Antibody Fv design against a CheY-like receiver domain

The site on the CheY-like receiver domain-containing protein of Owenweeksia hongkongensis posed a problem of mixed chemistry. An acidic loop led into a helix bearing exposed hydrophobic side chains and several lysines, so one antibody surface had to face negative charge, nonpolar carbon and positive charge. All structures and binding outcomes described here were computed, and none was measured.

Target sequence: MTHNPPIKVLYVDDEPINTTLFKINFKKHFEVILSMSGEEALAKLEANEDIDVVVSDFKMPGLNGVEFIREANEKYGQRPSVILTGFDTNKDIEEAMQDGNVNALLHKPMDKEELIETVNKCYKNFHPSL

Starting Fv: VH: EVQLVESGGGLVQPGGSLRLSCAASGFPFDSYDMTWVRQAPGKGLEWVSYISRSGTTIYYADSVKGRFTISRDNSKNTLYLQMNSLRAEDTAVYYCARYKFIDDSLFIDVWGQGTLVTVSS VL: DIQMTQSPSSLSASVGDRVTITCQASQDDDFLFNWYQQKPGKAPKLLIYDDDKLATGVPSRFSGSGSGTDFTFTISSLQPEDIATYYCQQLDLGGSTFGQGTKVEIK

Co-folded model of the target and the binder:
Amino acid sequence: MTHNPPIKVLYVDDEPINTTLFKINFKKHFEVILSMSGEEALAKLEANEDIDVVVSDFKMPGLNGVEFIREANEKYGQRPSVILTGFDTNKDIEEAMQDGNVNALLHKPMDKEELIETVNKCYKNFHPSL
Amino acid sequence: EVQLVESGGGLVQPGGSLRLSCAASGFPFDSYDMTWVRQAPGKGLEWVSYISRSGTTIYYADSVKGRFTISRDNSKNTLYLQMNSLRAEDTAVYYCARYKFIDDSLFIDVWGQGTLVTVSS
Amino acid sequence: DIQMTQSPSSLSASVGDRVTITCQASQDDDFLFNWYQQKPGKAPKLLIYDDDKLATGVPSRFSGSGSGTDFTFTISSLQPEDIATYYCQQLDLGGSTFGQGTKVEIK
């Protein structure tokens, strides 16, 4: 399902191939903004107040996905945030889900339909009257 | 000057092994994703394998999965391709190539001159 | 799994002619296409990236355009030094795919 206007998704991953593949797979479903680091992603959030959903890889140099999301929420306000991970469990992710900073966790390799469903659900939960 | 220089090609019998090397210079090797592309004599380009700058994301063409292993040593600015269980259809010039990422676009901007691998009885 | 058709496989044209090469993806997805030139006996060279962006140092007679499944590479005025084989490339989840190539010759 697609929205009109489309949901604006910030995707954060430190590997160019992953950001390229995300754009290829999802640009027909969402308006996609790409970022190569947590630091760059914070700058993108500052510049784009209309970003609806954040999807971030967990393991990144510098700010990891959880650190990035917490700082983003503190500085620029809360929005639905999703972590992608190749790991089974992680204490930092679990704590961020309990405190409301992370709203969903998805495992690599990414399932296209599952991601679409997750983003739509997270967006709707933050905007229940829409 | 950005350069990629392949080595390690040669004549090998079917079932044999070879290791290709690609020496990189003139750029920060650990900041670029790398790929191998091959070209059989008189044929077109065929992508072989991809490795991310950190070495943590790797892709292979189906025709080489389980037989070829891409790797990199960022401390030596060197890309490798270990080729095992070689077949006649692996005969090709093998190019080392660098991906560049700019404006959300990923493309090959630098190619080596290639090294010839011939698999023949 | 993405299939791609590059056409024509070869062509001959006169100096100054407009030359058009196409790549067509099997699905209506927004793919990003790169175009490479390979002169005889040489390694390939990037000309166009991201469908329509000209690589540094590439003459303006080369251009790319298109969307959806149909992508076009154009040489607006063919020059003798443009004798080469041209390849399109796309990225997908299985890595990368090149077109089979288009050999361009001068009449």
């Amino acid at each position: 399902m697609t929205h009109n206007p489309p949901i604006k998704v910030l995707y954060v991953d430190d590997e160019p191939i992953n950001t390229t593949l995300f754009k290829i797979n999802f640009k027909k479903h969402f308006e996609v903004i790409l970022s190569m680091s947590g630091e760059e992603a914070l700058a993108k959030l500052e510049a784009n107040e209309d970003i609806d959903v954040v999807v971030s890889d967990f393991k990144m140099p510098g700010l990891n996905g959880v650190e990035f999301i917490r700082e983003a929420n503190e500085k620029y306000g809360q929005r639905p945030s999703v972590i992608l991970t190749g790991f089974d469990t992680n204490k930092d992710i679990e704590e961020a889900m309990q405190d409301g900073n992370v709203n969903a966790l998805l495992h690599k390799p990414m399932d296209k339909e599952e991601l679409i469903e997750t983003v739509n659900k997270c967006y709707k939960n933050f905007h229940p009257s829409l | 000057e950005v350069q990629l220089v392949e080595s390690g090609g040669g004549l090998v019998q079917p079932g044999g092994s070879l290791r290709l090397s690609c020496a990189a210079s003139g750029f920060p090797f650990d900041s670029y994703d790398m790929t191998w592309v091959r070209q059989a004599p008189g044929k077109g380009l065929e992508w072989v394998s991809y490795i991310s700058r950190s070495g943590t994301t790797i892709y292979y063409a189906d025709s080489v999965k389980g037989r070829f292993t891409i790797s990199r040593d960022n401390s030596k600015n060197t890309l490798y391709l270990q080729m095992n269980s070689l077949r006649a259809e692996d005969t090709a010039v093998y190019y080392c190539a660098r991906y560049k990422f700019i404006d959300d676009s990923l493309f090959i901007d630098v190619w080596g001159q290639g090294t010839l691998v011939t698999v023949s009885s | 799994d993405i299939q791609m058709t590059q056409s024509p496989s070869s062509l001959s044209a006169s100096v100054g002619d407009r030359v058009t090469i196409t790549c067509q993806a099997s699905q209506d997805d927004d793919f990003l296409f790169n175009w490479y030139q390979q002169k005889p006996g040489k390694a390939p060279k990037l000309l166009i990236y991201d469908d329509d962006k000209l690589a540094t140092g590439v003459p303006s007679r080369f251009s790319g355009s298109g969307s959806g499944t149909d992508f076009t590479f154009t040489i607006s005025s063919l020059q003798p030094e443009d004798i080469a084989t041209y390849y399109c490339q796309q990225l997908d989840l299985g890595g990368s795919t090149f077109g089979q190539g288009t050999k361009v010759e001068i009449k």

Binder residues carry H: for the heavy chain or L: for the light chain, and unprefixed residues belong to the target. Numbering is sequential along each chain rather than by an antibody scheme. Each mutant was made from and compared with the parent, the best design at that point.

The first mutant, L:Asp29Glu, lengthened a CDR-L1 acid that only grazed Lys28. It was predicted to preserve affinity, and the parent was kept. The glutamate found no stable partner, suggesting that extra reach offered little here.

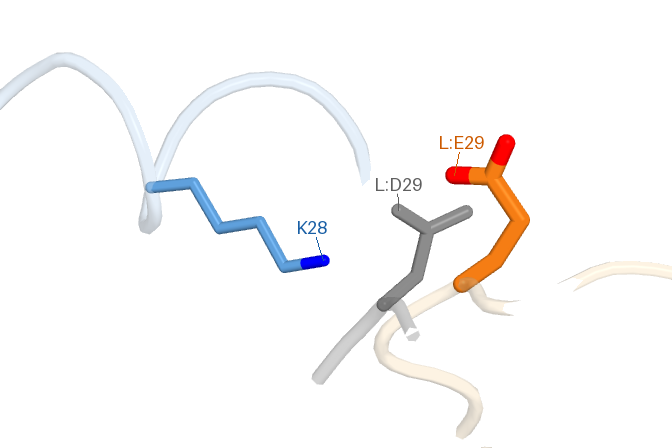
L:Asp29Glu is shown near Lys28, with the old side chain gray, the new one orange and target residues blue. These views use one predicted model apiece and draw its polar contacts as dashes; the text follows the consensus of the predictions, so the two can differ.

H:Asp33Leu/L:Leu32Trp replaced a CDR-H1 acid that brushed Pro16 and Ile17, and a CDR-L1 leucine resting against Lys23. In the model, the pair appeared to compromise binding severely and was dropped. The mutant could not be placed reliably on the target, so its contacts offered no explanation, and either mutation could have been responsible.

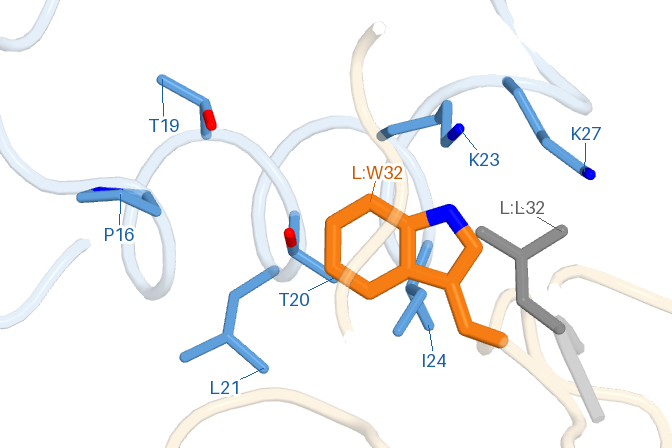
L:Leu32Trp is shown with the mutant laid onto the parent's pose, near Thr20, Lys23 and Ile24.

H:Thr56Ser removed a methyl group from a CDR-H2 residue hydrogen-bonded to Glu15. Computed affinity roughly matched that of the parent, which stayed. Serine kept the bond, so the methyl was probably dispensable.

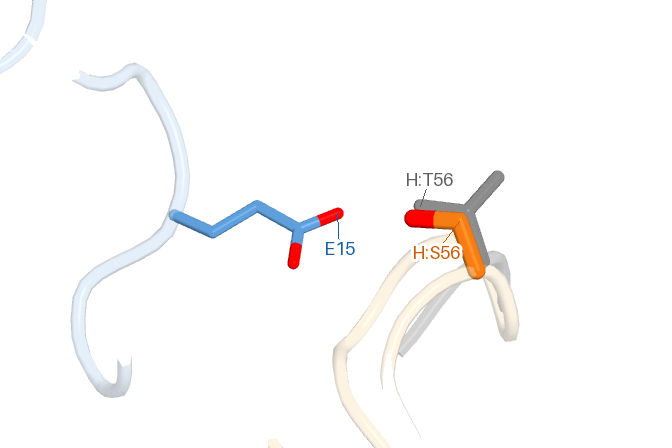
H:Thr56Ser is shown beside Glu15.

H:Arg53Tyr/H:Thr56Arg changed that same threonine along with a CDR-H2 arginine lying against Pro16. The pair was predicted to enhance affinity and became the parent. H:Tyr53 hydrogen-bonded to Asp14 and packed against Asp14 and Glu15, H:Arg56 formed salt bridges with both acids, and H:Ser52 gained packing on Glu15. Moving the positive charge plausibly matched the acidic loop better, although neither mutation was tested alone.

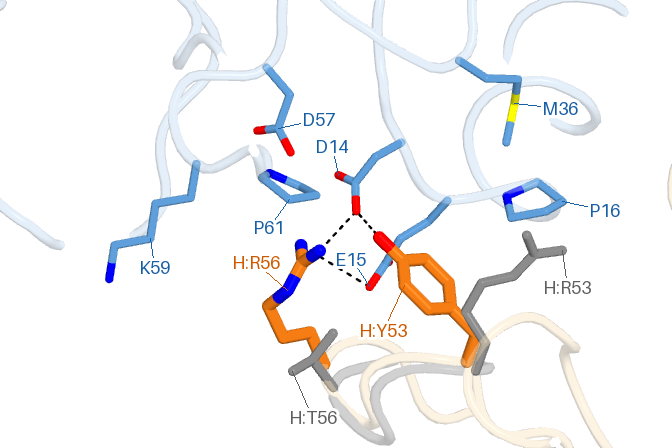
H:Arg53Tyr/H:Thr56Arg is shown with Asp14, Glu15 and Pro16.

L:Leu32Phe enlarged a leucine that now lay against Thr20 and Ile24. It appeared to weaken modelled binding and was discarded. The ring kept those contacts and reached Leu21, but H:Tyr53 lost its packing on Asp14, and H:Phe101 left Met36 for Ile17 and Thr20. The added bulk may have shifted the whole Fv at the heavy chain's expense.

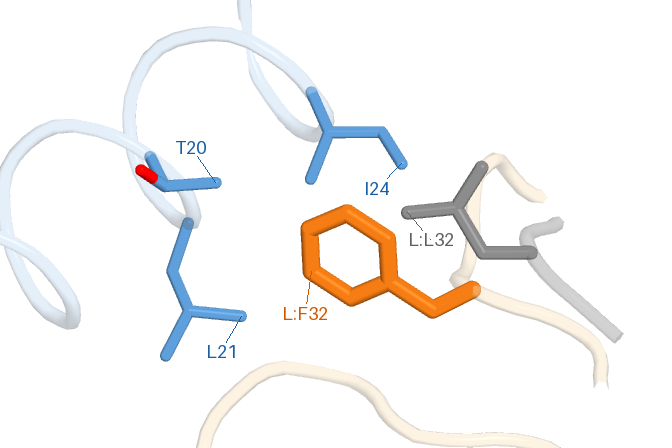
L:Leu32Phe is shown with Thr20, Leu21 and Ile24, the parent laid onto the mutant's pose.

H:Phe101Tyr/L:Asp51Glu altered a CDR-H3 ring seated on Pro16 and Met36, and a CDR-L2 acid with no persistent target contact. Predicted affinity was about level with the parent's, and the pair was not adopted. The tyrosine kept its packing and hydrogen-bonded to Thr19, while the glutamate remained unengaged. Gains elsewhere, including a salt bridge from H:Asp104 to Lys23, may have been offset by losses such as the contact of L:Leu32 with Ile24.

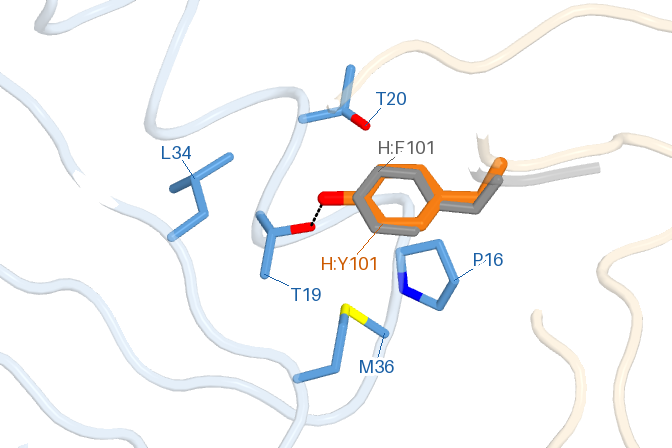
H:Phe101Tyr is shown with Pro16, Thr19 and Met36.

H:Phe101Asp exchanged the ring on Pro16 and Met36 for a short acid. The mutation was predicted to lower affinity and was set aside. Aspartate hydrogen-bonded to Thr20 instead, and H:Tyr53 lost its hold on Asp14. New polar contacts apparently could not replace aromatic cover over this nonpolar patch.

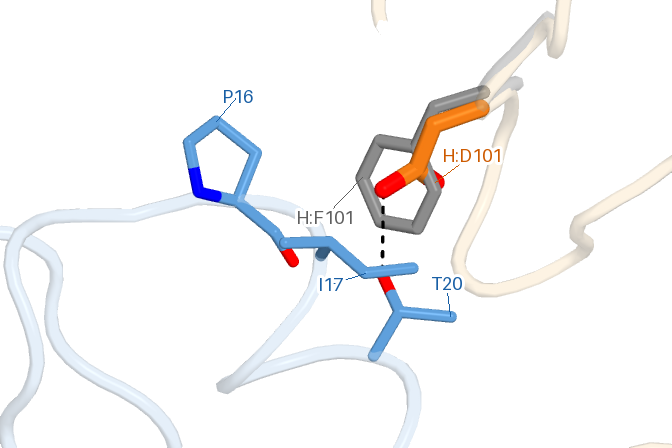
H:Phe101Asp is shown with Pro16, Ile17 and Thr20, the parent laid onto the mutant's pose.

H:Thr57Asn/H:Phe101Tyr changed the same ring together with a CDR-H2 threonine that hydrogen-bonded to Glu15 and touched Ile17. In the prediction, the pair appeared to boost binding, and it became the parent. Asparagine kept the threonine's contacts, and tyrosine again added a bond to Thr19 without giving up its packing. The earlier neutral tyrosine mutant hinted that asparagine mattered, but it had carried another mutation too, so the credit stayed with the pair.

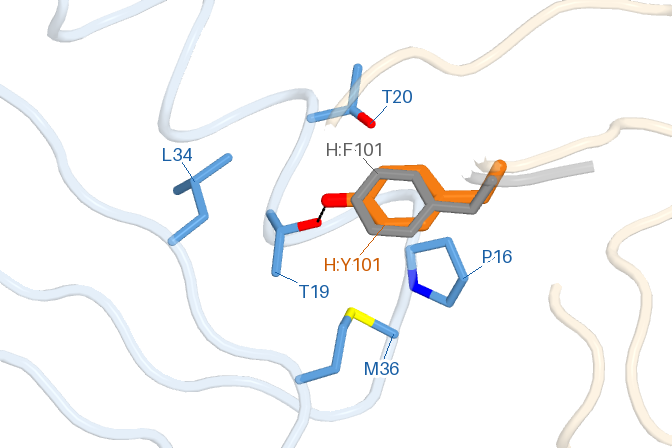
H:Phe101Tyr is shown among Pro16, Thr19, Thr20, Leu34 and Met36.

H:Asp104Gly removed the side chain of a CDR-H3 residue that leaned on Leu34 and made a backbone hydrogen bond with Lys23. Computed affinity increased relative to the parent, and the mutation was carried forward. Glycine made a backbone bond with Thr20 instead, and H:Tyr53 gained a bond to the backbone of Asp14. Glycine's conformational freedom may have let the loop settle better against the helix.

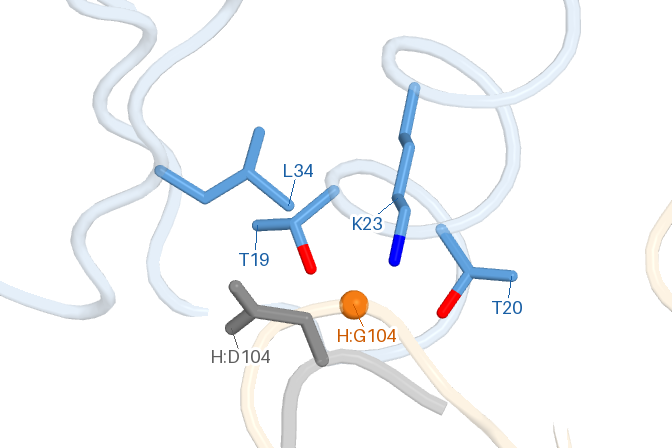
H:Asp104Gly is shown with Thr19, Thr20, Lys23 and Leu34.

H:Asp33Ile put a branched hydrophobe in place of the acid now packed against Pro16. It was predicted to lower affinity sharply and was rejected. Isoleucine still touched Pro16, but the hydrogen bonds from H:Ser52 to Glu15 and from H:Tyr53 to Asp14 disappeared. The aspartate may have supported the neighboring CDR-H2 network, which would also fit the earlier mutant carrying leucine here.

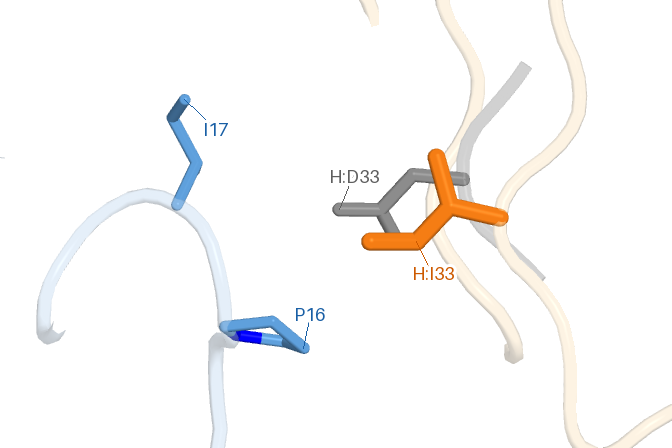
H:Asp33Ile is shown with Pro16 and Ile17.

H:Tyr50Met/H:Ser54Asn changed a CDR-H2 ring lying on Ile17 and a serine hydrogen-bonded to Glu15. The pair appeared to damage modelled binding greatly, and the parent stood. Methionine still met Ile17, but asparagine only skimmed Asp14 and Glu15, and H:Tyr53 lost its bond to the Asp14 backbone. A disturbed fit around the acidic loop seemed likely, though the cost could not be assigned to either mutation.

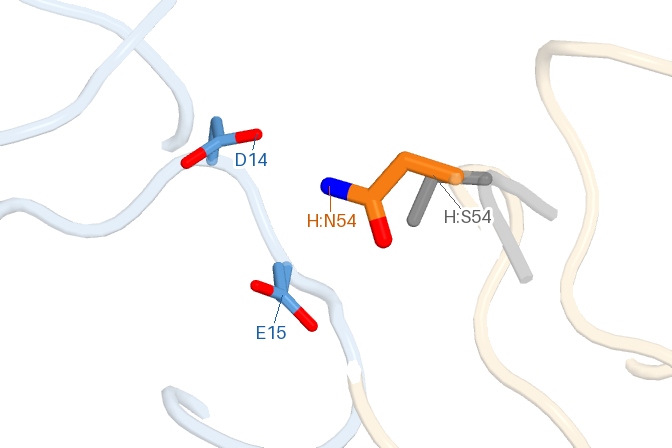
H:Ser54Asn is shown with Asp14 and Glu15.

L:Asp50Tyr replaced a CDR-L2 acid salt-bridged to Lys23. Predicted affinity fell below the parent's, so the aspartate stayed. Tyrosine packed against the lysine, while L:Leu32 lost contact with it. Ring packing was probably a poor substitute for charge pairing.

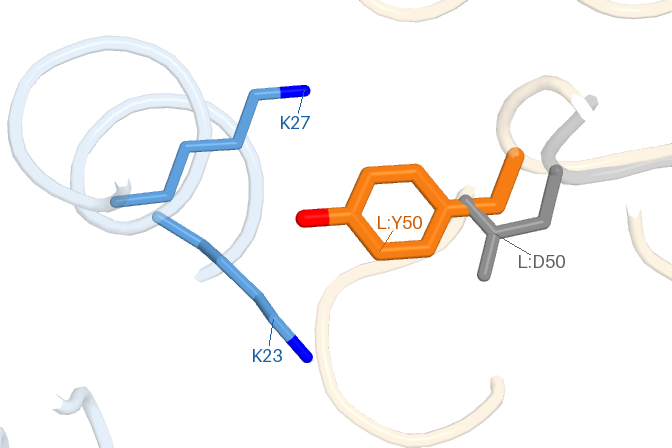
L:Asp50Tyr is shown with Lys23 and Lys27.

L:Asp29Glu/L:Asp92Arg altered an acid by then salt-bridged to Lys28, and a CDR-L3 acid at the fringe of Leu21. The pair was predicted to preserve affinity and was not taken forward. Glutamate lost the bridge, and arginine only brushed Leu21 and Ile24, suggesting that both positions were peripheral.

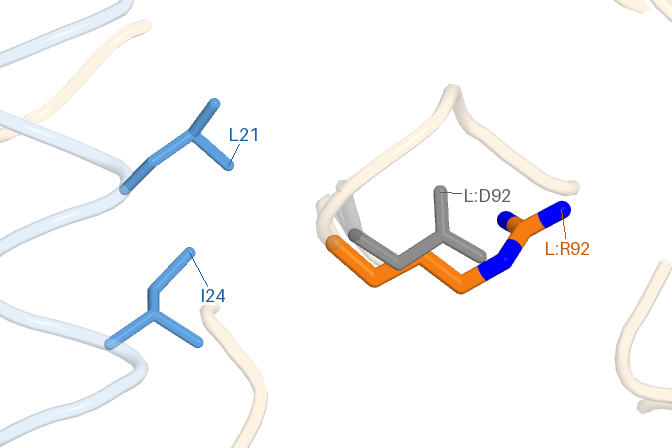
L:Asp92Arg is shown with Leu21 and Ile24.

H:Asp103Gln neutralized a CDR-H3 acid in glancing contact with Lys23, Leu34 and Lys44. In the model it appeared to compromise binding, and it was dropped. Glutamine still grazed Lys23 and Leu34. These faint contacts did not explain the loss, although longer-range attraction to the lysines may have weakened.

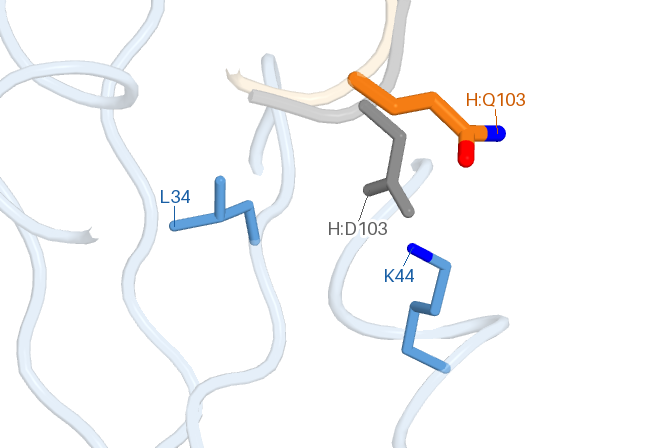
H:Asp103Gln is shown with Leu34 and Lys44.

L:Ser96Phe placed a ring at a CDR-L3 position that had no lasting target contact. Computed affinity rose, and the mutant became the parent. Phenylalanine reached Ile17, as did H:Tyr59, while H:Asp103 gained a backbone bond with Lys23 and H:Leu106 lost contact with Thr20. The ring probably filled spare space and buried Ile17 more fully.

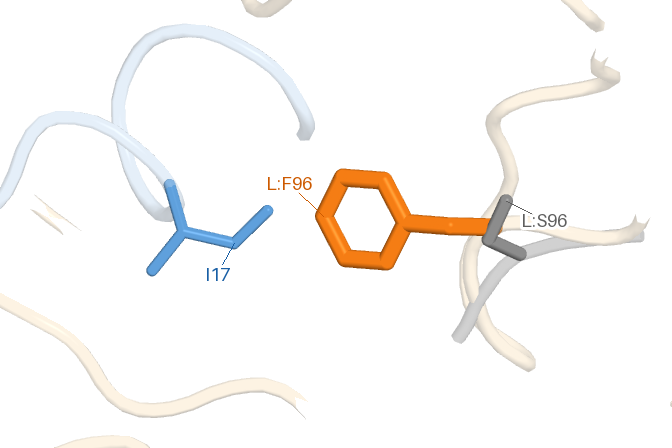
L:Ser96Phe is shown beside Ile17.

L:Phe31Leu trimmed a CDR-L1 residue that made a backbone hydrogen bond with Lys27. It appeared neutral for predicted binding, and the parent was retained. The bond survived, as might be expected of a main-chain contact, although H:Tyr59 slipped off Ile17.

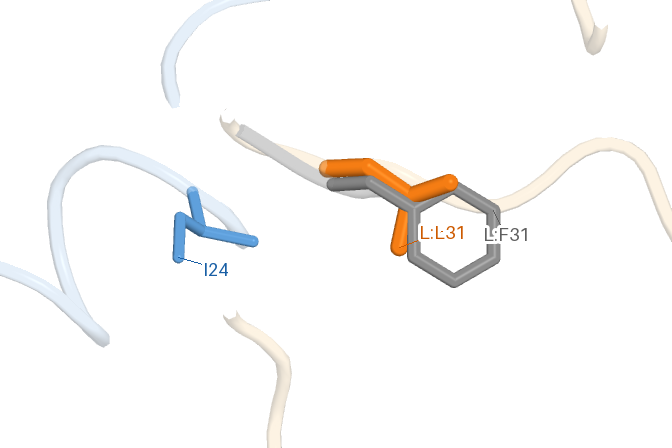
L:Phe31Leu is shown near Ile24.

The best design overall carried H:Arg53Tyr/H:Thr56Arg/H:Thr57Asn/H:Phe101Tyr/H:Asp104Gly/L:Ser96Phe. It was predicted to bind far better than the starting Fv, with a confidently modelled interface.

Final Fv: VH: EVQLVESGGGLVQPGGSLRLSCAASGFPFDSYDMTWVRQAPGKGLEWVSYISYSGRNIYYADSVKGRFTISRDNSKNTLYLQMNSLRAEDTAVYYCARYKYIDGSLFIDVWGQGTLVTVSS VL: DIQMTQSPSSLSASVGDRVTITCQASQDDDFLFNWYQQKPGKAPKLLIYDDDKLATGVPSRFSGSGSGTDFTFTISSLQPEDIATYYCQQLDLGGFTFGQGTKVEIK

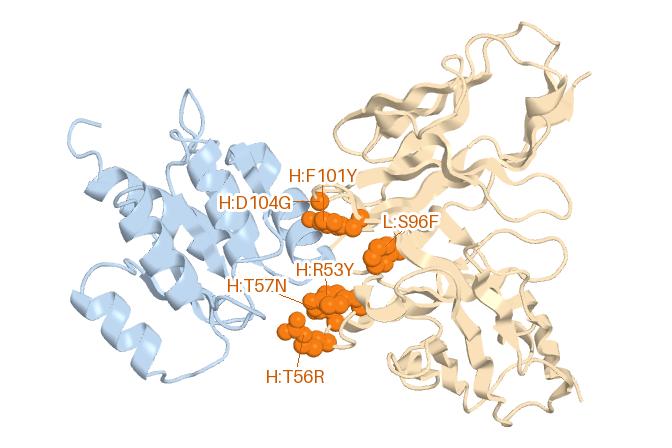
The whole final complex is shown with the target pale blue, the binder pale orange and side chains that differ from the start as orange spheres.

The predictions favored a binder that matched each region of the site. Around Asp14 and Glu15, that meant hydrogen-bond donors and a positive charge, supplied by H:Ser52, H:Tyr53, H:Ser54, H:Arg56 and H:Asn57. The nonpolar middle favored aromatic cover, with H:Tyr101 over Pro16 and Met36, and H:Tyr50, H:Tyr59 and L:Phe96 joining H:Leu106 around Ile17. Along the helix, the preferred design had flexible H:Gly104 beside Thr20, aliphatic L:Leu32 and L:Leu93 against Ile24 and Leu21 respectively, and acids facing the lysines, with L:Asp50 at Lys23 and L:Asp30 at Lys28 and Lys112.

The predictions disfavored a hydrophobe in place of H:Asp33, an aromatic ring in place of L:Leu32, an acid in place of H:Tyr101, loss of charge at L:Asp50 or H:Asp103, and the combined H:Tyr50Met/H:Ser54Asn. Conservative swaps at the edge changed little. Several unfavorable mutants loosened the CDR-H2 contacts with Asp14 and Glu15, even from other loops, which made those contacts worth checking after any mutation.